The target is the exodeoxyribonuclease 7 small subunit from Cyanophyceae.

Target sequence: MTKNDVKKNLEDLSFEEQLQRLEEIVEILDDGEAPLDEMLALYEEGMKRSHHCREYLEKAEQKVTLIQNNI

Starting nanobody, numbered sequentially along the chain: EVQLVESGGGLVQPGGSLRLSCAASGRRARPALMAWFRQAPGQEREFVAGINILIGSTLYADSVRGRFTNSRDNSKNTLYLQMNSLRAEDTAVYYCAATRVAYDPGSFYPSDFYYWGQGTLVTVSS

Predicted complex (target, then binder):
Amino acid sequence: MTKNDVKKNLEDLSFEEQLQRLEEIVEILDDGEAPLDEMLALYEEGMKRSHHCREYLEKAEQKVTLIQNNI
Amino acid sequence: EVQLVESGGGLVQPGGSLRLSCAASGRRARPALMAWFRQAPGQEREFVAGINILIGSTLYADSVRGRFTNSRDNSKNTLYLQMNSLRAEDTAVYYCAATRVAYDPGSFYPSDFYYWGQGTLVTVSS
Repeated sequence: MTKNDVKKNLEDLSFEEQLQRLEEIVEILDDGEAPLDEMLALYEEGMKRSHHCREYLEKAEQKVTLIQNNI
Repeated sequence: EVQLVESGGGLVQPGGSLRLSCAASGRRARPALMAWFRQAPGQEREFVAGINILIGSTLYADSVRGRFTNSRDNSKNTLYLQMNSLRAEDTAVYYCAATRVAYDPGSFYPSDFYYWGQGTLVTVSS
């Protein structure tokens, strides 16, 4: 497994790419036509994409707080 | 739903080449992973080559590495398998498989794929 300088796994996707993927998953799930096993797997993936997006936003909030406290 | 149609199979002599195509179509036919599997008579379905479309990585079975190449054209919904230096043991029905679920597998297993083509026969014979 190589370093994160190159996209080698899904965790190397940017926040924007993770969010775009999450939106795509939601569209497929809203369509409601996928086989049940695929829908369950998509839901599981969607939870991972959502978790990563949430973590990114929490870290960004922390950085904003630090900037405000140093003023 | 995703519909997969393979083409390009046929009869070829050892050392020859073939190019297989797999066209994906259907409602929301945007696979995250696509792969080729093959099955010879009396054998289990075997992974050949795969691609993770989201991150652009490829994986090959050891038996075909260096001889087979996966690629996609500009359509993004058509997968190609260029097969060079074909051998008798490459004789099989070749299946295209797809999933819209993204994950980071170390291997590609048939049970991970929800959409399958009907297969295209490749015969390598003198």

All structures and binding changes described here are computer predictions, and none has been measured at the bench.

The first step changes A to T at position 102, in the binder's CDR3. The alanine rests against target L10 and makes a backbone hydrogen bond to target E45. Predicted binding is much weaker. Threonine keeps the hydrogen bond but loses L10, and the pose shifts, also parting binder L54 from that leucine. A branched side chain is probably too bulky here.

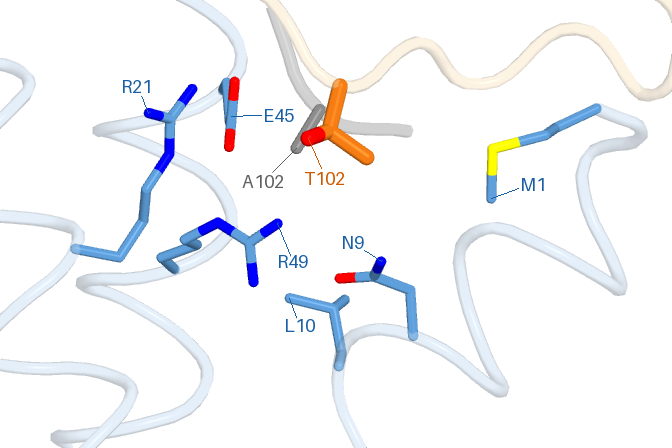
A to T at position 102 near target L10, R21 and E45, with the old side chain gray, the new one orange and target residues blue. Dashes in these pictures mark polar contacts in a single prediction; only those that persist from model to model count as bonds in the text.

Next comes I to V at position 55, in CDR2, where the isoleucine lies along target K8, N9 and L10. Predicted binding is essentially unchanged, so isoleucine stays. Valine keeps K8 and L10 and trades N9 for L13, suggesting that the extra carbon matters little.

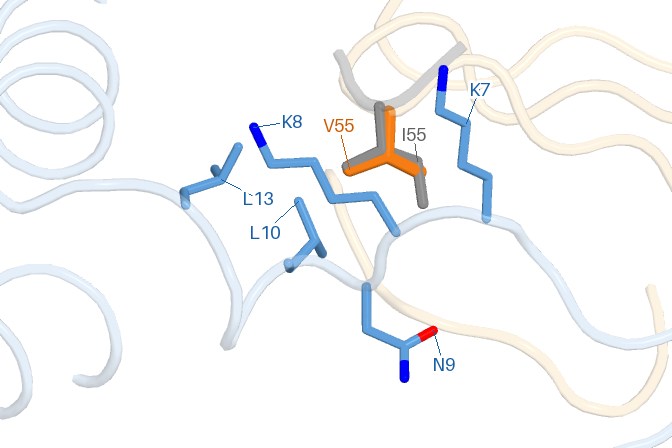
I to V at position 55, with target K8, N9, L10 and L13.

The third step is D to L at position 104. This CDR3 aspartate sits against target N9 and L10 and hydrogen-bonds to the L10 backbone. The model predicts weaker binding. Leucine finds no lasting contact, and in the shifted pose binder L54, I55 and A102 all lose target L10. The hydrogen bond, which a leucine side chain cannot make, may hold this part of the interface in register.

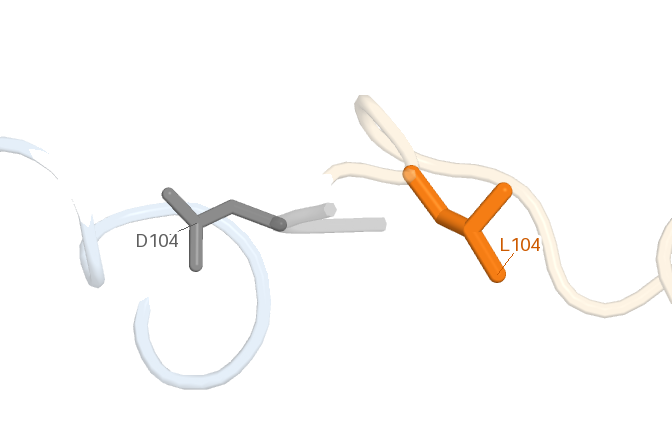
D to L at position 104, with the old binder overlaid on the new pose.

Another step takes A to N at position 102, again replacing the methyl group beside target L10. Predicted binding falls sharply. Asparagine keeps both L10 and the backbone bond to target E45, but binder D104 loses its hold on target N9 and L10. The larger residue seems to fit at its neighbor's expense.

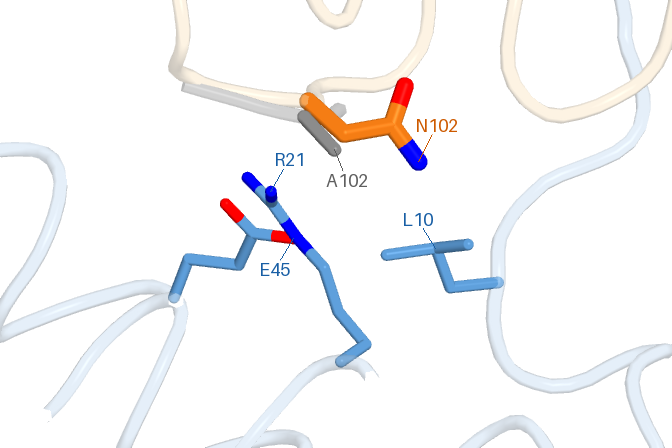
A to N at position 102, with target L10, R21 and E45.

Then comes V to I at position 101, where the CDR3 valine meets A41 and L42 on a target helix. Binding is predicted to be weaker. Isoleucine keeps both partners and adds target E38, so the contacts do not explain the loss. Valine may already fill the available space.

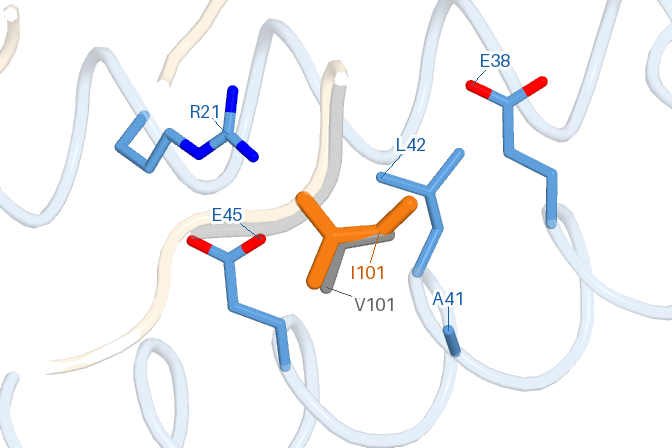
V to I at position 101, with target E38, A41 and L42.

The sixth step combines R to Y at position 27, R to L at position 100 and D to T at position 104. In CDR1, R27 forms a salt bridge with target D31. In CDR3, R100 lies against target I28 and E38, pairs with the E38 charge and bonds through its backbone to target R21, while D104 holds target N9 and L10.

Together they leave predicted binding far weaker. The pose shifts, Y27 has no steady partner, and T104 only grazes target N9. L100 keeps its place against target I28 and E38. Losing the polar contacts at 27 and 104 could be responsible, but this step cannot separate the three changes.

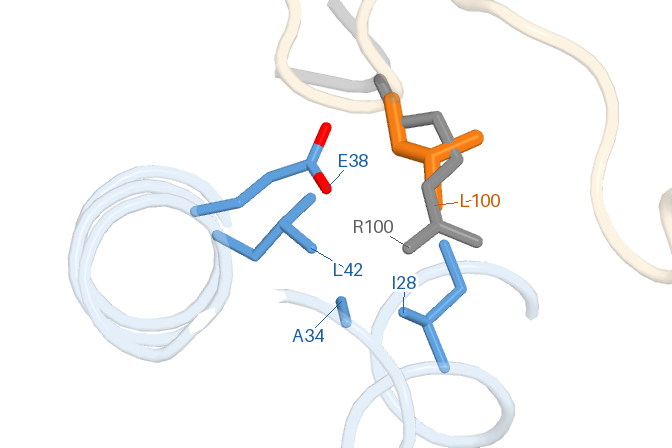
R to L at position 100, with target I28, A34, E38 and L42.

Next is R to K at position 27 alone, replacing the salt-bridge partner of target D31. Predicted binding holds about level, and arginine is retained. Lysine makes the same bridge, so either positive side chain appears to serve.

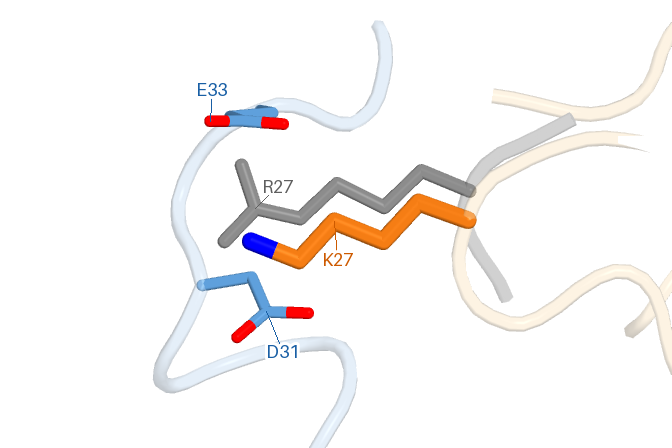
R to K at position 27, with target D31 and E33.

The eighth step joins R to K at position 27 with I to E at position 55 and Y to L at position 115. R27 pairs with target D31, I55 covers target K8 to L10, and Y115 in CDR3 both touches and hydrogen-bonds to target E38. Predicted binding is much weaker, and the model cannot place the binder reliably. Since lysine was tolerated alone, suspicion falls on putting a charge beside target L10, removing the tyrosine's hydrogen bond, or both.

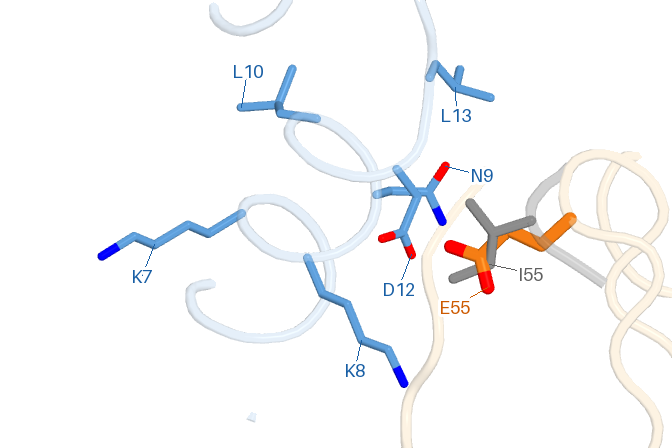
I to E at position 55, with target K8, N9, L10 and L13.

Now comes L to N at position 54, a CDR2 leucine that nestles against target L10 and R21. Predicted binding weakens. Asparagine makes no steady contact, the pose moves, and binder I55 and A102 lose target L10, while D104 loses its backbone partner there. The leucine probably completes a hydrophobic cluster that a polar amide cannot sustain.

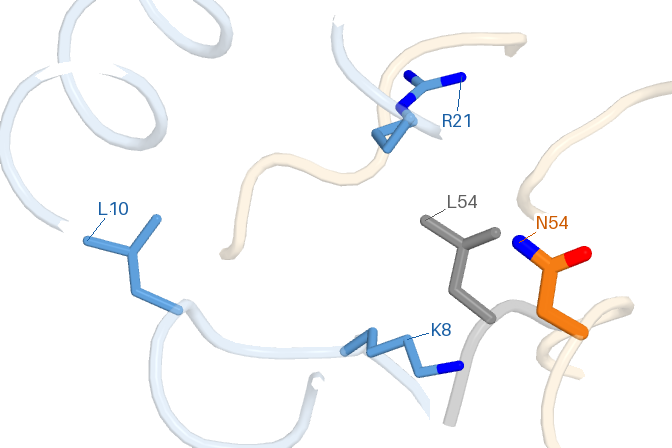
L to N at position 54, with target K8, L10 and R21.

The tenth step is R to L at position 100 by itself, replacing the arginine that touches target I28 and forms a salt bridge with target E38. Predicted binding is stronger, and this becomes the best design so far. Leucine keeps I28, E38 and the backbone bond to target R21, and it also reaches target L42. E38 gains hydrogen bonds from the L100 backbone and binder T99.

The site between I28 and L42 apparently values a compact hydrophobic group above a charge, with E38 satisfied in other ways. The loss in the sixth step therefore probably involved the accompanying changes.

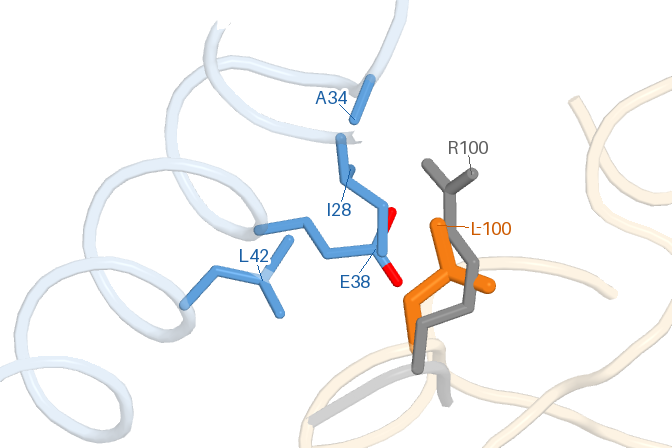
R to L at position 100, with target I28, A34, E38 and L42.

With L100 in place, the next change is D to H at position 104, the residue bonded to the backbone of target L10. Predicted binding comes out weaker. Histidine, like leucine before it, makes no steady contact. Being polar is seemingly not enough, and aspartate's short reach and carboxylate geometry may both matter.

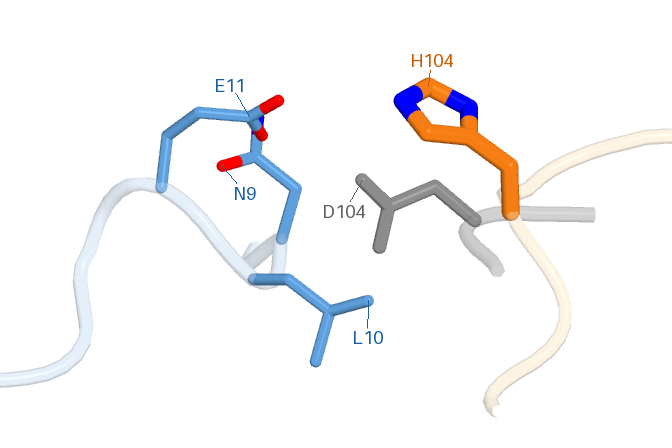
D to H at position 104, with target N9, L10 and E11.

The twelfth step changes Y to M at position 114, where the CDR3 ring lies over target D37 and E38. The result is far weaker predicted binding, with no dependable placement of the binder. A flexible methionine presumably cannot replace the broad, rigid ring, which may also support the loop's shape.

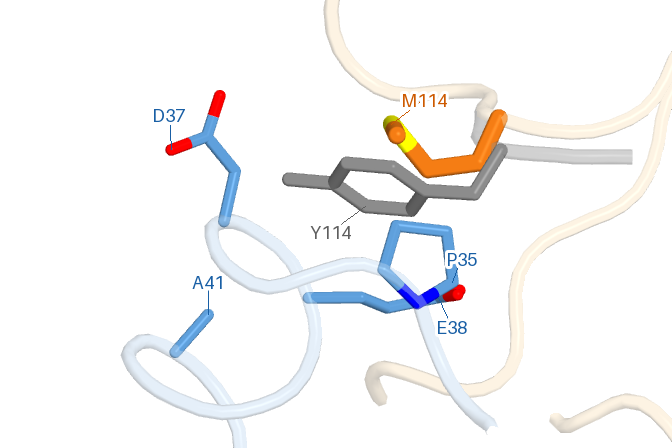
Y to M at position 114, with target P35, D37, E38 and A41.

Then comes Y to F at position 103, a CDR3 residue that only brushes target L10. Predicted binding is stronger, and F103 joins L100 in the best design so far. Phenylalanine makes the same glancing contact, and binder I55 actually loses target L10, so the contacts offer no explanation. Removing the hydroxyl might affect how the loop settles.

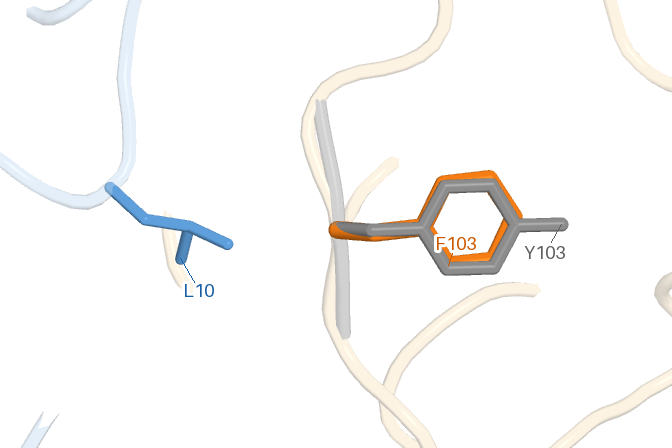
Y to F at position 103, with target L10.

The fourteenth step makes A to P at position 32, I to M at position 55 and L to K at position 100. A32 in CDR1 grazes target R21, I55 now touches target K8, N9 and L13, and L100 sits among target I28, E38 and L42. Predicted binding drops steeply, and no reliable pose emerges. Proline could distort CDR1, and lysine returns a charge to a site that seems to prefer leucine, but no single change can be blamed.

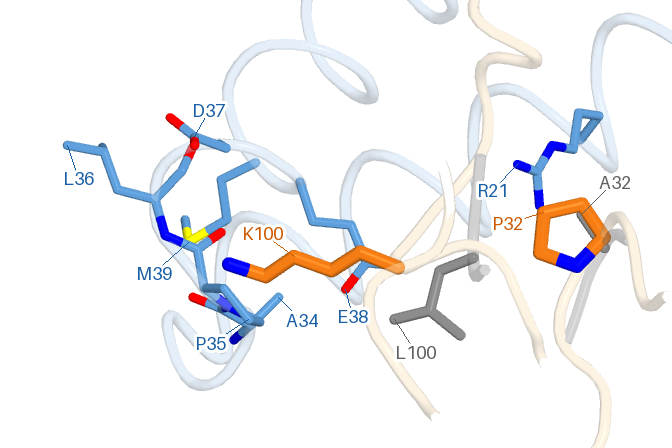
L to K at position 100 and A to P at position 32, overlaid on the earlier pose with target R21, D37 and E38.

Next is R to G at position 28. This CDR1 arginine leans on target I28 and forms a salt bridge with target D31. Weaker binding is predicted. Glycine keeps neither contact and may also loosen the loop. The arginine likely contributes both its long aliphatic stem and its charge.

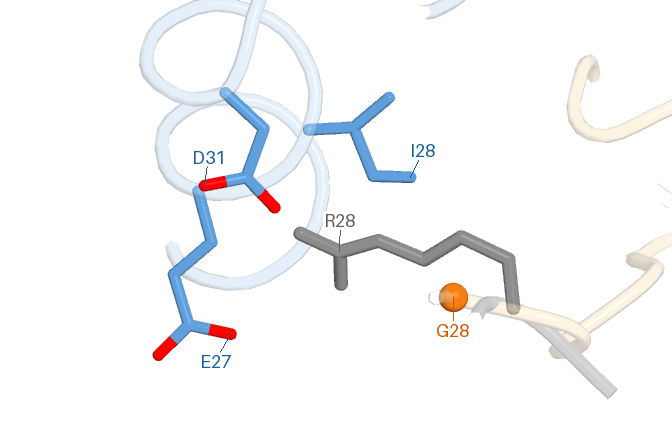
R to G at position 28, with target E27, I28 and D31.

The sixteenth step alters CDR2 with I to R at position 53, I to T at position 55 and S to T at position 57. I53 and S57 have no steady partners, while I55 touches target K8, N9 and L13. Predicted binding is stronger, and all three pass into the best design so far.

R53 forms a salt bridge with target E24, though it also comes near the like charge of target R21. T55 lies along target K8, N9 and L10, and T57 touches target K7 and hydrogen-bonds to the K8 backbone. Engaging two idle positions plausibly helps, but the credit belongs to the set.

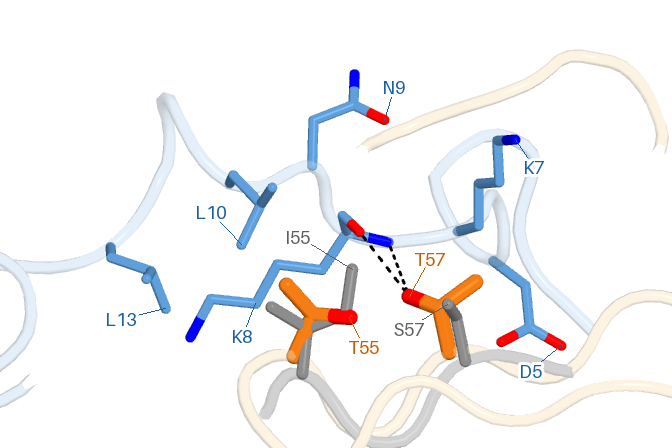
I to T at position 55 and S to T at position 57, with target K7, K8, N9 and L10.

Then come T to L at position 55, A to L at position 102 and Y to F at position 115. T55 and A102 both touch target L10, and Y115 hydrogen-bonds to target E38. Predicted binding is much weaker, and the model settles on no trustworthy pose. The two leucines may crowd L10, and phenylalanine lacks the hydroxyl for E38, though their separate effects are unresolved.

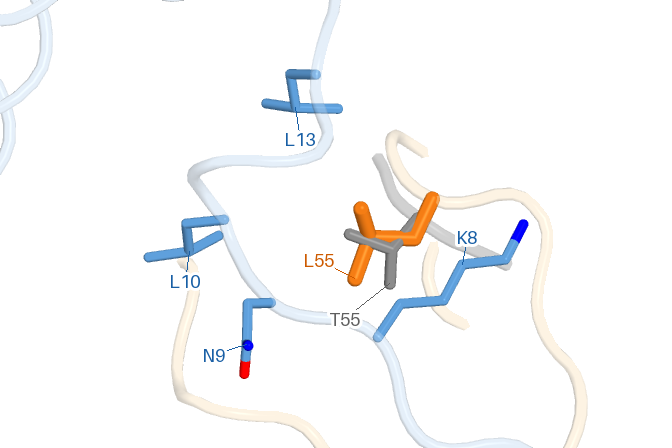
T to L at position 55, with target K8, N9, L10 and L13.

The eighteenth step isolates A to L at position 102, beside target L10 and E45. This alone makes predicted binding far weaker. Leucine keeps the alanine's contacts, but binder L54 loses target L10. Threonine, asparagine and leucine differ in chemistry yet each disturbs a neighbor, which points to size as the problem.

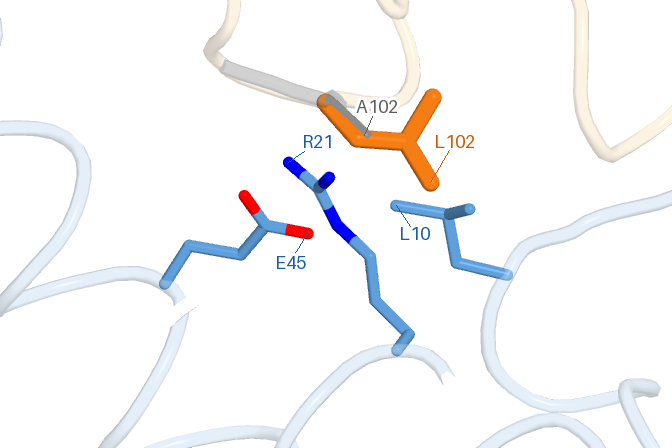
A to L at position 102, with target L10, R21 and E45.

Then comes V to L at position 101, against target A41 and L42. Predicted binding weakens greatly. Leucine keeps both and adds target E45, while binder R28 loses target I28. As with isoleucine, an added contact brings no benefit, perhaps because the larger side chain keeps the loop from seating closely.

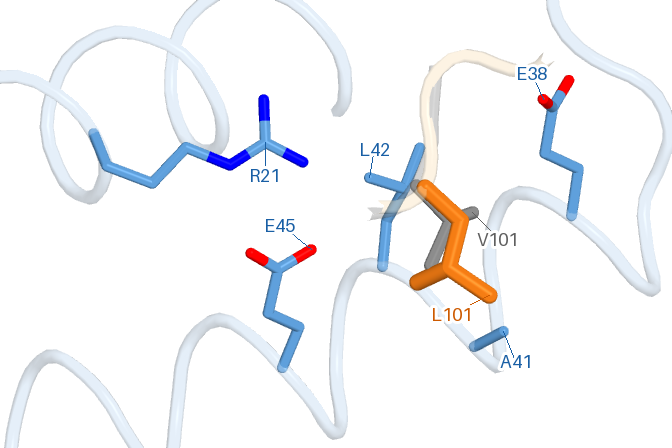
V to L at position 101, with target A41, L42 and E45.

The best design overall comes from the sixteenth step and carries R53, T55, T57, L100 and F103. Its interface is modelled with confidence, and its predicted binding is much stronger than that of the start.

Final sequence: EVQLVESGGGLVQPGGSLRLSCAASGRRARPALMAWFRQAPGQEREFVAGINRLTGTTLYADSVRGRFTNSRDNSKNTLYLQMNSLRAEDTAVYYCAATLVAFDPGSFYPSDFYYWGQGTLVTVSS

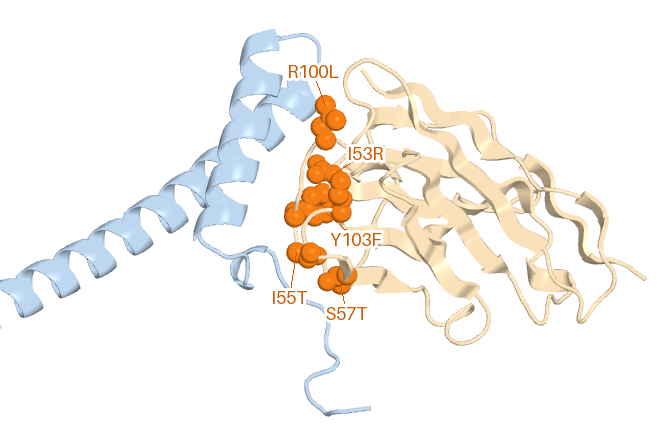
The final complex, with the target pale blue, the binder pale orange and the changed side chains as orange spheres.

For this target, the predictions favor a closely fitted CDR3: leucine at 100 between target I28 and L42, valine at 101 against target A41 and L42, and alanine at 102. Target L10 is best surrounded by that alanine, a hydrophobic L54 and a D104 that bonds to its backbone. Phenylalanine is preferred to tyrosine at 103, for unclear reasons.

The target's acidic residues suit positive side chains at 27 and 28, facing D31, and tyrosines at 114 and 115 around D37 and E38, although 115 was only changed in combination. In CDR2, R53, T55 and T57 are favored as a group, reaching target E24 and the K7 to L10 loop. The predictions argue against enlarging 101 or 102, replacing D104, making 54 polar, or removing the side chain at 28 or the ring at 114.